Target, a uracil-DNA glycosylase-like domain-containing protein: MNSFPIQPKYSKTQLLINDLKLSSSGEIEMFYSPHNEYINPSAKVMLVGITPGWQQMEIAYRTAIQALKEHHSYEQACKKAKMGARMAGSMRTNLIQMLQEIGLHDYLTVSHVQRLFEADCTLLHTTSLIRYPVLVNKQNYNGHQPSISKNPFLYEAVLESFLPELEQLKHPLIIPLGKSVEAVLHQLLDEHRIDGGKILWGFPHPSGANGSRVKQFLHNKAGMQKNLREWRD

Starting design, a 76-residue minibinder: MTEEEQHDELLKILLNAYFKKEGKNLSEEEREKAKERAKKKYEKSKKENKVSAKAMKKFVAFLKKHFPEIVKELLK

This is the structural model for those sequences.
Amino acid sequence: MNSFPIQPKYSKTQLLINDLKLSSSGEIEMFYSPHNEYINPSAKVMLVGITPGWQQMEIAYRTAIQALKEHHSYEQACKKAKMGARMAGSMRTNLIQMLQEIGLHDYLTVSHVQRLFEADCTLLHTTSLIRYPVLVNKQNYNGHQPSISKNPFLYEAVLESFLPELEQLKHPLIIPLGKSVEAVLHQLLDEHRIDGGKILWGFPHPSGANGSRVKQFLHNKAGMQKNLREWRD
Amino acid sequence: MTEEEQHDELLKILLNAYFKKEGKNLSEEEREKAKERAKKKYEKSKKENKVSAKAMKKFVAFLKKHFPEIVKELLK
Repeated sequence: MNSFPIQPKYSKTQLLINDLKLSSSGEIEMFYSPHNEYINPSAKVMLVGITPGWQQMEIAYRTAIQALKEHHSYEQACKKAKMGARMAGSMRTNLIQMLQEIGLHDYLTVSHVQRLFEADCTLLHTTSLIRYPVLVNKQNYNGHQPSISKNPFLYEAVLESFLPELEQLKHPLIIPLGKSVEAVLHQLLDEHRIDGGKILWGFPHPSGANGSRVKQFLHNKAGMQKNLREWRD
Repeated sequence: MTEEEQHDELLKILLNAYFKKEGKNLSEEEREKAKERAKKKYEKSKKENKVSAKAMKKFVAFLKKHFPEIVKELLK
């Protein structure tokens, strides 16, 4: 029988299966994950990554399956999965520290950027250029090799998920998480598919694995502060 | 099982999954309105062939195959 027990953690052999594969192109595979079905239309700030990774996918499934067992709706299960799967640990700490230092709390009129991650706060939406997990050669896709801009399969996925998602928000401040995301946003601007509204260029990827994070932040800090002050006014 | 019967079962599963928690404390009129909104949302997604509609069908099929007790509860 094909039944799985409800488990505290699921394996790749349970979740990275053809039944959950949405599409593929050569060595590029895209899988369904429920967490990015949730969209926060009230958000004033939108954090944009590349794609969810395997860890985020696993957390999303275990959370969504448990929520469905507890008789929550599909929409509530997706929201719970989003809250469980969004960035945590040192990545969240780095993000909050940098955003506080450039004055995002003043822009949003909140006491501290950490407020954005509290359960009752509706100011934040976290998402990705491609809504669903992508693997390349069975490894998490990191925005490189291939780049999204040079790969029609990946770029079409951005157009199909990110553009309709952005339209559901009311002109949020967009914070691209790293240069790979920025490159795609520049292409969308060049193609007139999005307007040039409030995009916080130069924000470094908050991962602890980004060895250039502090250097990038210090180099771009004054420009980001100026932009936030101008958009507030 | 015919294609029409498969479509009707999938629609029931999606509607029940959409409503499960939120519908139980509503009046009968409120429940019927919510069901109609969910049906419109599903039919719109199906006609537009959006990625989200395709993904939802795959997720439901996954649940039916690997977590049948969840689907059984959703169909009650």

The site is largely helical, mixing hydrophobic and aromatic target residues such as L20, Y32, Y61, L68 and Y74 with polar ones such as D19, H71 and Q76. Every structure and binding effect described here is computed, not measured. Substitutions are always in the binder, and each variant is built from and compared with the reference, the best design so far.

## Variant 1

In the model, does M56Q tighten or loosen the complex? It tightens it and becomes the reference. The starting design has no reliable placement, whereas binder Q56, on helix 3, now rests against target Y74. Glutamine may suit a partly exposed position better than methionine.

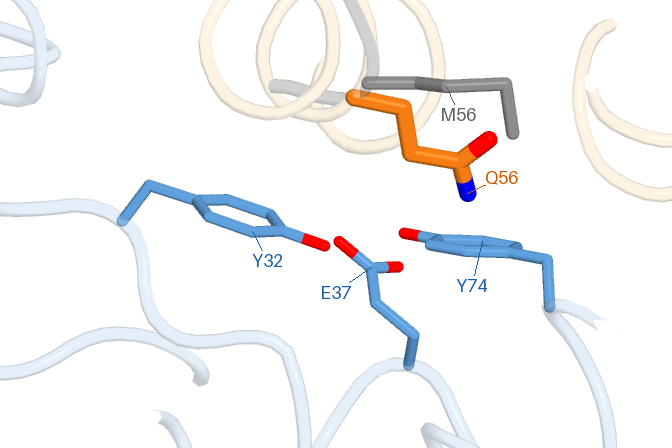
M56Q, with the old side chain in gray, the new in orange, and target Y32, E37 and Y74 in blue. In every panel, a dashed line is a polar contact in that particular model; the text follows the consensus of the predictions, so the two can differ.

## Variant 2

Does Y18S+F67I+I70W leave the target bound more firmly? No, far less firmly, the model predicts. Binder Y18 only grazes the target, but loop residue F67 lies against target F4, I6, Y10 and I65, and binder I70 against target L68 and K69. Reshaping these hydrophobic contacts may be why the variant cannot be placed reliably.

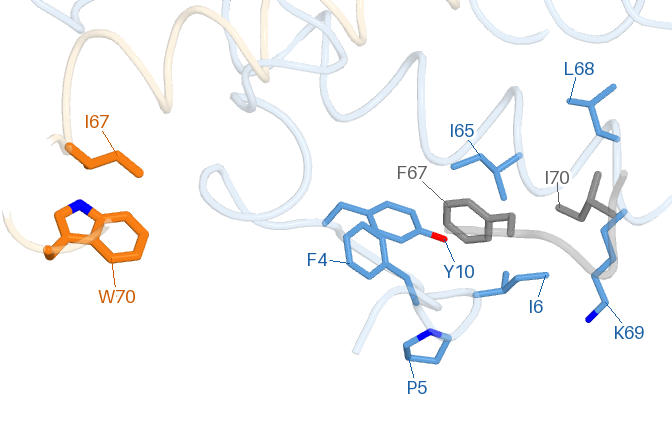
I70W and F67I overlaid on the reference pose, near target F4, I65 and L68.

## Variant 3

How would K58N+F59I+I70F change engagement with the target? Predicted engagement weakens greatly, leaving no dependable arrangement. In the reference, binder K58 meets target K21 and L22, while binder F59 sits among target Y32, Y61, L68 and Y74. Isoleucine may underfill that aromatic pocket, though the shorter residue 58 or bulkier residue 70 could also matter.

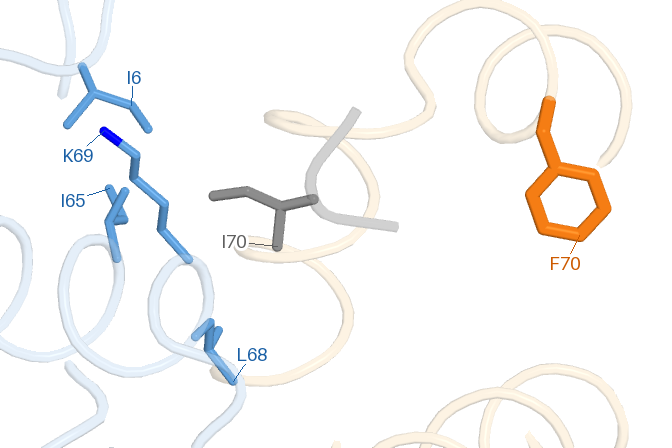
I70F overlaid on the reference pose, near target I65, L68 and K69.

## Variant 4

Is the modelled complex tighter or looser with K21H+E22S+F62Q? It is much looser, and its geometry is uncertain. Binder K21 has a backbone hydrogen bond with target H71, and binder E22 brushes target Q76. Binder F62 nestles against target F4, I17, L20 and Y61, a greasy surface that polar glutamine probably suits poorly.

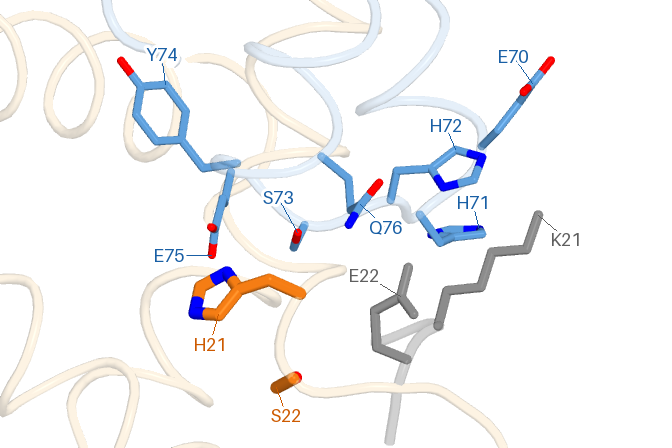
K21H and E22S overlaid on the reference pose, near target H71, H72 and Q76.

## Variant 5

Would Y18F+E22M hold the target more firmly? No, the predicted hold is weaker, with no trustworthy placement. Binder Y18 skims target S73 and E75, and binder E22 skims target Q76. Removing polar groups beside this polar edge may be unfavorable, but such light contacts explain little.

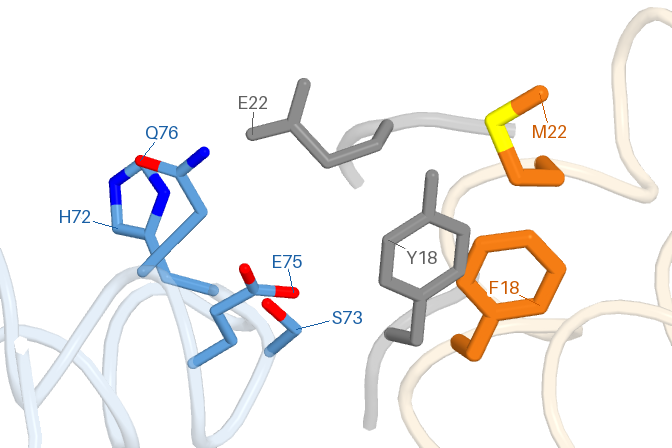
Y18F and E22M beside target S73, E75 and Q76.

## Variant 6

What does K65E+F67I do to engagement? It weakens sharply in the prediction, and the binder's position becomes unclear. Binder K65 forms a salt bridge with target D19, which glutamate would probably repel. F67I again removes a ring from a hydrophobic patch, so either substitution could be responsible.

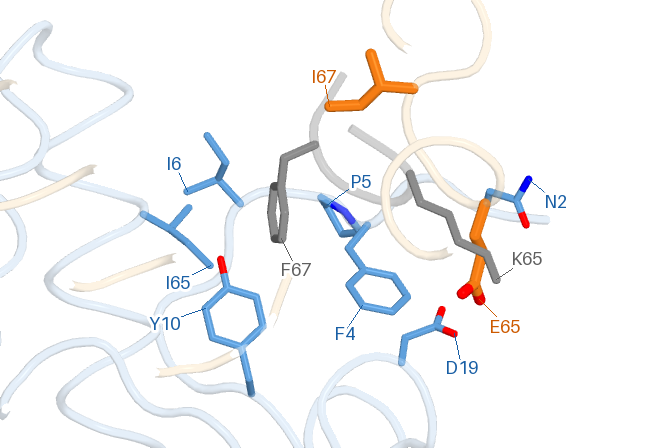
F67I and K65E overlaid on the reference pose, near target F4, D19 and I65.

## Variant 7

Does Q56M+H66N+I70L tighten or loosen the computed complex? It loosens it, and no clear arrangement emerges. Binder H66 hydrogen-bonds to the backbone of target N2 and F4, and binder I70 leans on target L68 and K69. Undoing the helpful glutamine at binder position 56 is a plausible cause, though it is not isolated here.

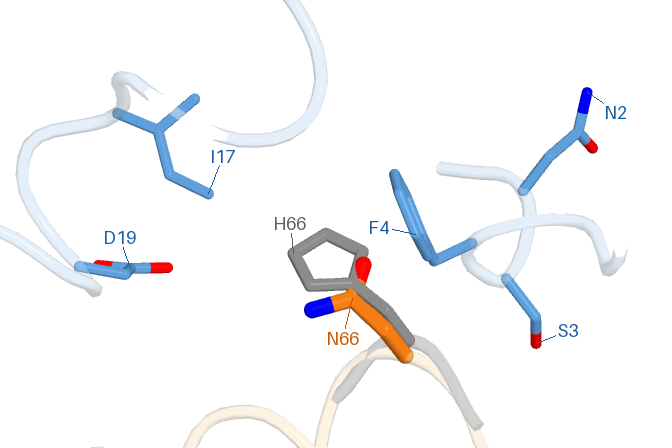
H66N beside target N2, F4 and D19.

## Variant 8

Is the target held more firmly with F59W+K65S? No, less firmly in the model, which cannot settle on a placement. Tryptophan may be too large for the pocket around binder F59, and serine cannot keep the salt bridge to target D19.

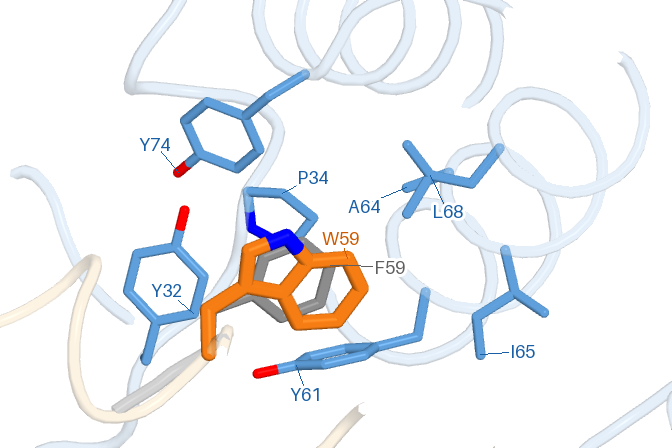
F59W among target Y32, Y61, L68 and Y74.

## Variant 9

How would K21E+N49G+S52N alter engagement? It strengthens predicted engagement, and all three loop substitutions enter the reference. Binder residue 21 trades contacts with target H71 and H72 for a hydrogen bond to target Q76. Binder G49 makes no lasting contact, residue 52 gives up its hydrogen bond to target E37, and binder K50 now reaches target Q168. The loops may sit more comfortably, but no single substitution can take the credit.

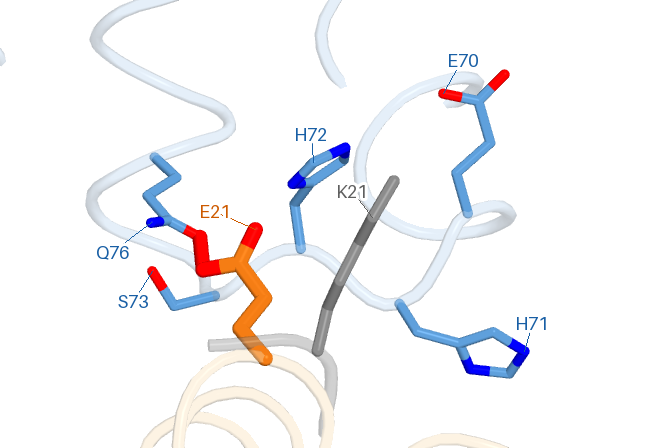
K21E beside target H71, H72 and Q76.

## Variant 10

Does E21I+L75K give a firmer grip than the reference? No, the computed grip is far weaker and the docking unreliable. Isoleucine cannot reproduce the side-chain hydrogen bonding of binder E21 near target Q76. Binder L75 has no persistent target contact, so lysine there may instead disturb the binder's own fold.

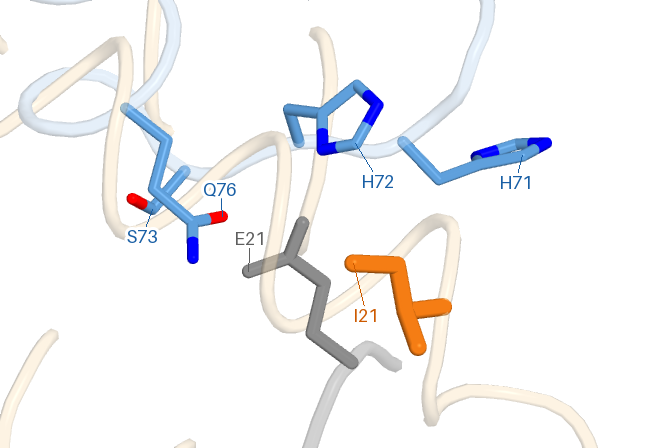
E21I overlaid on the reference pose, near target S73 and Q76.

## Variant 11

Will F59S+F62L+H66S tighten or loosen the modelled complex? It loosens it greatly, leaving no convincing placement. All three side chains on helix 3 shrink. Losing both phenylalanine rings around target Y61 probably strips much of the hydrophobic center from the interface.

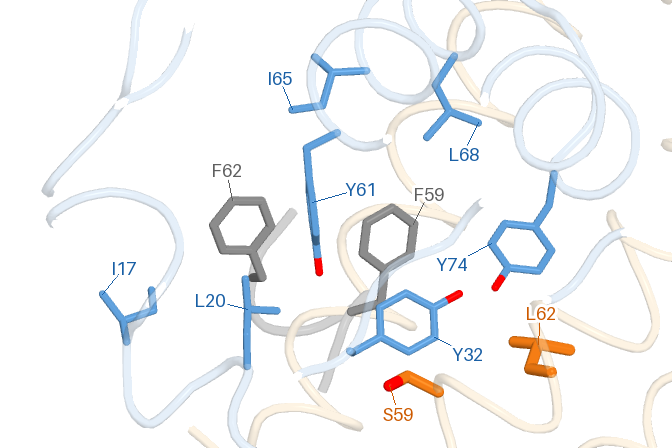
F62L and F59S overlaid on the reference pose, near target L20, Y32 and Y61.

## Variant 12

How does A17G+H66N affect engagement? Predicted engagement strengthens greatly, making this the reference. Binder G17 only brushes target S73, where alanine made fuller contact, and binder N66 lets go of target N2 and F4. Meanwhile, binder K20 gains a hydrogen bond to the backbone of target H71, and binder F67 reaches target K69. The smaller residues may let the binder settle differently. H66N also appeared in variant 7, so a losing combination need not condemn each member.

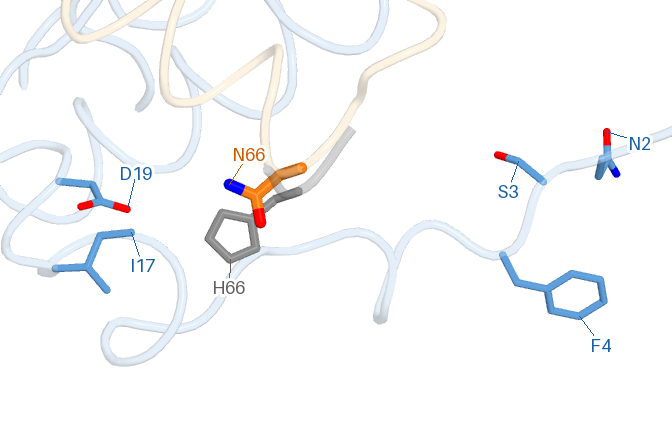
H66N near target N2, S3 and F4.

## Variant 13

Does L74M leave the target more firmly bound? No, about as firmly by prediction, so the reference stays. On helix 4, methionine keeps leucine's contact with target L68 and adds target Y74. Binder K20 loses its hydrogen bond to target H71, perhaps offsetting that gain.

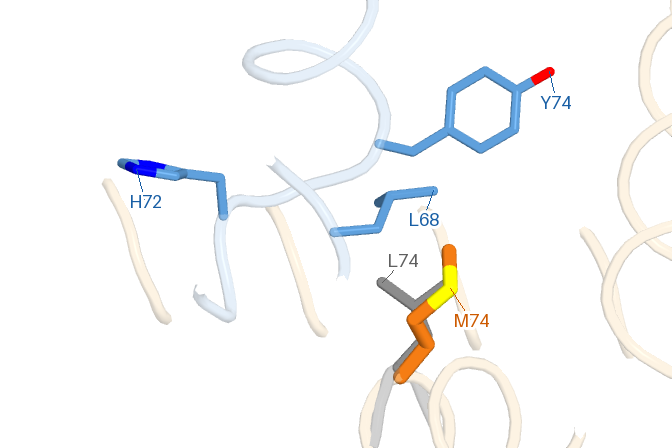
L74M beside target L68, H72 and Y74.

## Variant 14

In the model, does S45D tighten or loosen the complex? Neither; it is essentially unchanged, and the substitution is not kept. Neither serine nor aspartate at this helix 2 position touches the target consistently, which probably explains the indifference.

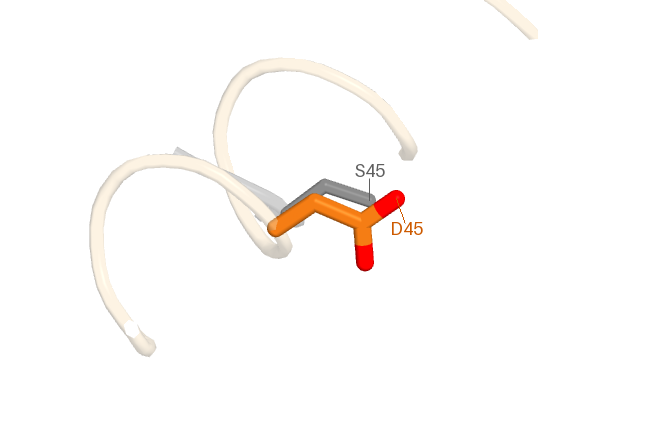
S45D, with no target residue close enough to draw.

## Variant 15

How would E21T+F59L+L74N change engagement? It weakens severely in the model, and the binding geometry is unresolved. In the reference, binder E21 hydrogen-bonds to target S73, binder F59 fills the tyrosine-lined pocket, and binder L74 covers target L68. Losing the ring and putting a polar amide against leucine could both be costly.

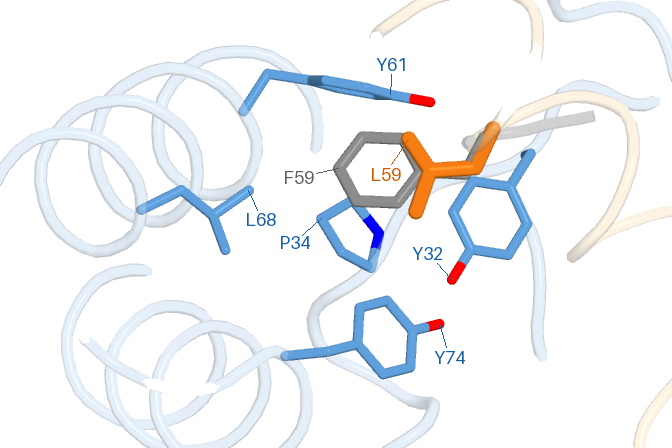
F59L among target Y32, P34, Y61 and Y74.

## Variant 16

Would A38E+K46V+L74M bind the target more firmly? Yes, the model predicts so, and this becomes the reference. Binder M74 again adds target Y74, binder Q56 regains that same tyrosine, and binder K58 leaves target L22. Binder positions 38 and 46 make no stable target contact before or after. Since L74M alone was neutral, these helix 2 changes may help indirectly, though the contacts do not show how.

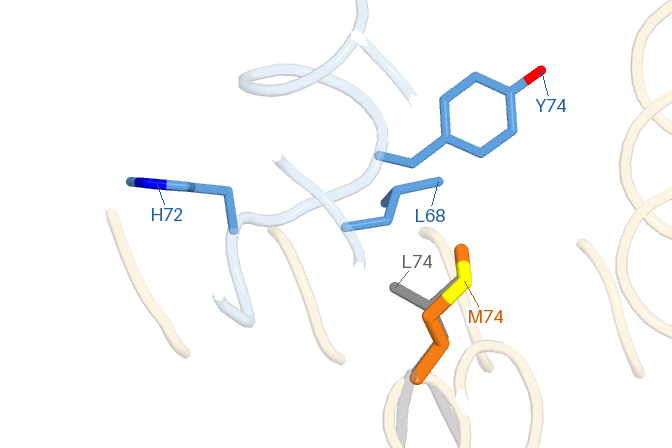
L74M near target L68, H72 and Y74.

## Variant 17

Is the computed complex tighter or looser with K58R+L63Y+I70W? It is far looser, with no credible placement. Binder K58 hydrogen-bonds to the backbone of target K21, while binder L63 and I70 both press on target L68. All three replacements are larger, so crowding is a reasonable guess.

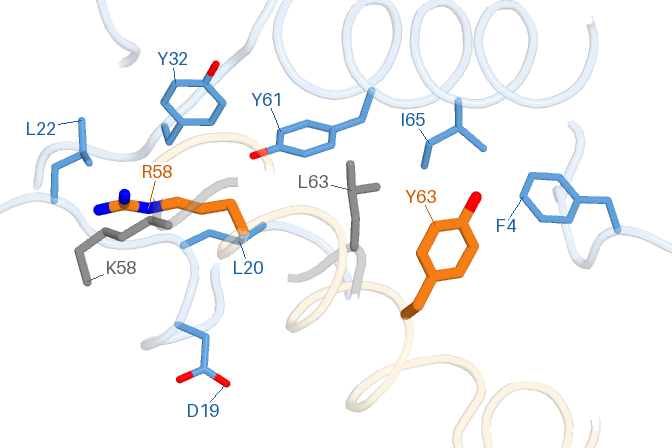
K58R and L63Y near target L20, L22, Y61 and I65.

## Variant 18

Does I13F+K58M hold the target more firmly than the reference? No, the predicted hold is weaker. Binder residue 13 touches target Y74 either way. Binder M58 spreads along target D19 to L22 but lacks lysine's hydrogen bond, while binder A55 and L63 lose target L22 and L68, respectively. Those losses may outweigh the wider contact.

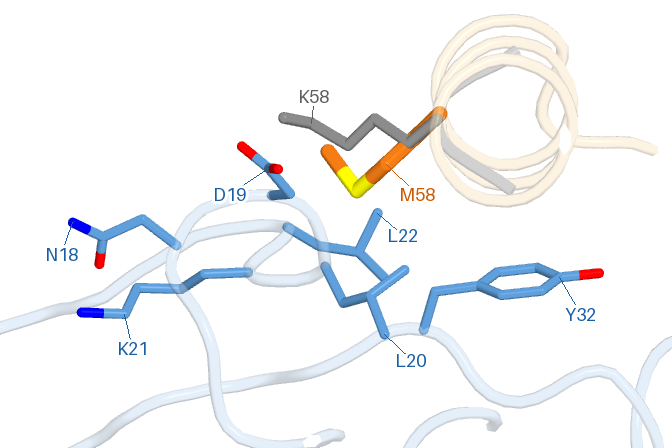
K58M beside target D19, L20, K21 and L22.

## What the predictions favor

The best design overall is variant 16: MTEEEQHDELLKILLNGYFKEEGKNLSEEEREKAKEREKKKYEKSVKEGKVNAKAQKKFVAFLKKNFPEIVKEMLK

It carries A17G+K21E+A38E+K46V+N49G+S52N+M56Q+H66N+L74M and is predicted to bind far better than the start, with a confidently modelled interface.

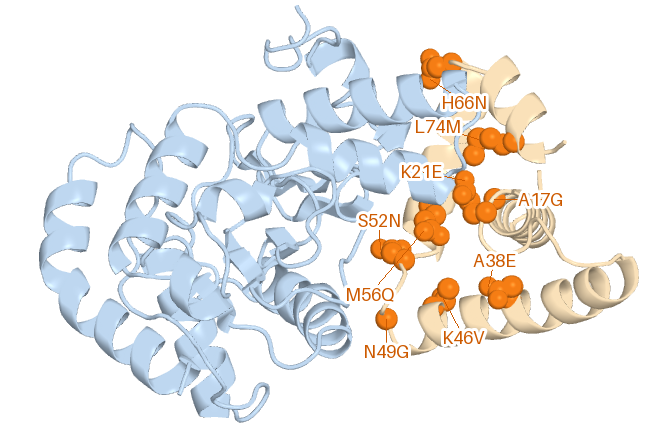
The final complex, with the target pale blue, the binder pale orange, and side chains that differ from the start as orange spheres.

The predictions favor a hydrophobic center on helix 3, with binder F59 among target Y32, P34, Y61, L68 and Y74, and binder F62 against target I17, L20 and Y61. Binder F67 covers target I65. Medium-sized nonpolar side chains, binder L63, I70 and M74, surround target L68, while binder I13, L14, Q56 and M74 gather around target Y74. Only the glutamine at 56 shows a benefit in isolation.

At the rim, the favored design uses lysines: binder K65 pairs with target D19, and binder K20 and K58 hydrogen-bond to the backbones of target H71 and K21, respectively.

The predictions argue against replacing the three interface phenylalanines, putting bulky aromatics at binder position 63 or 70, or giving up binder K58 or K65, although each of these warnings rests on substitutions made in combination.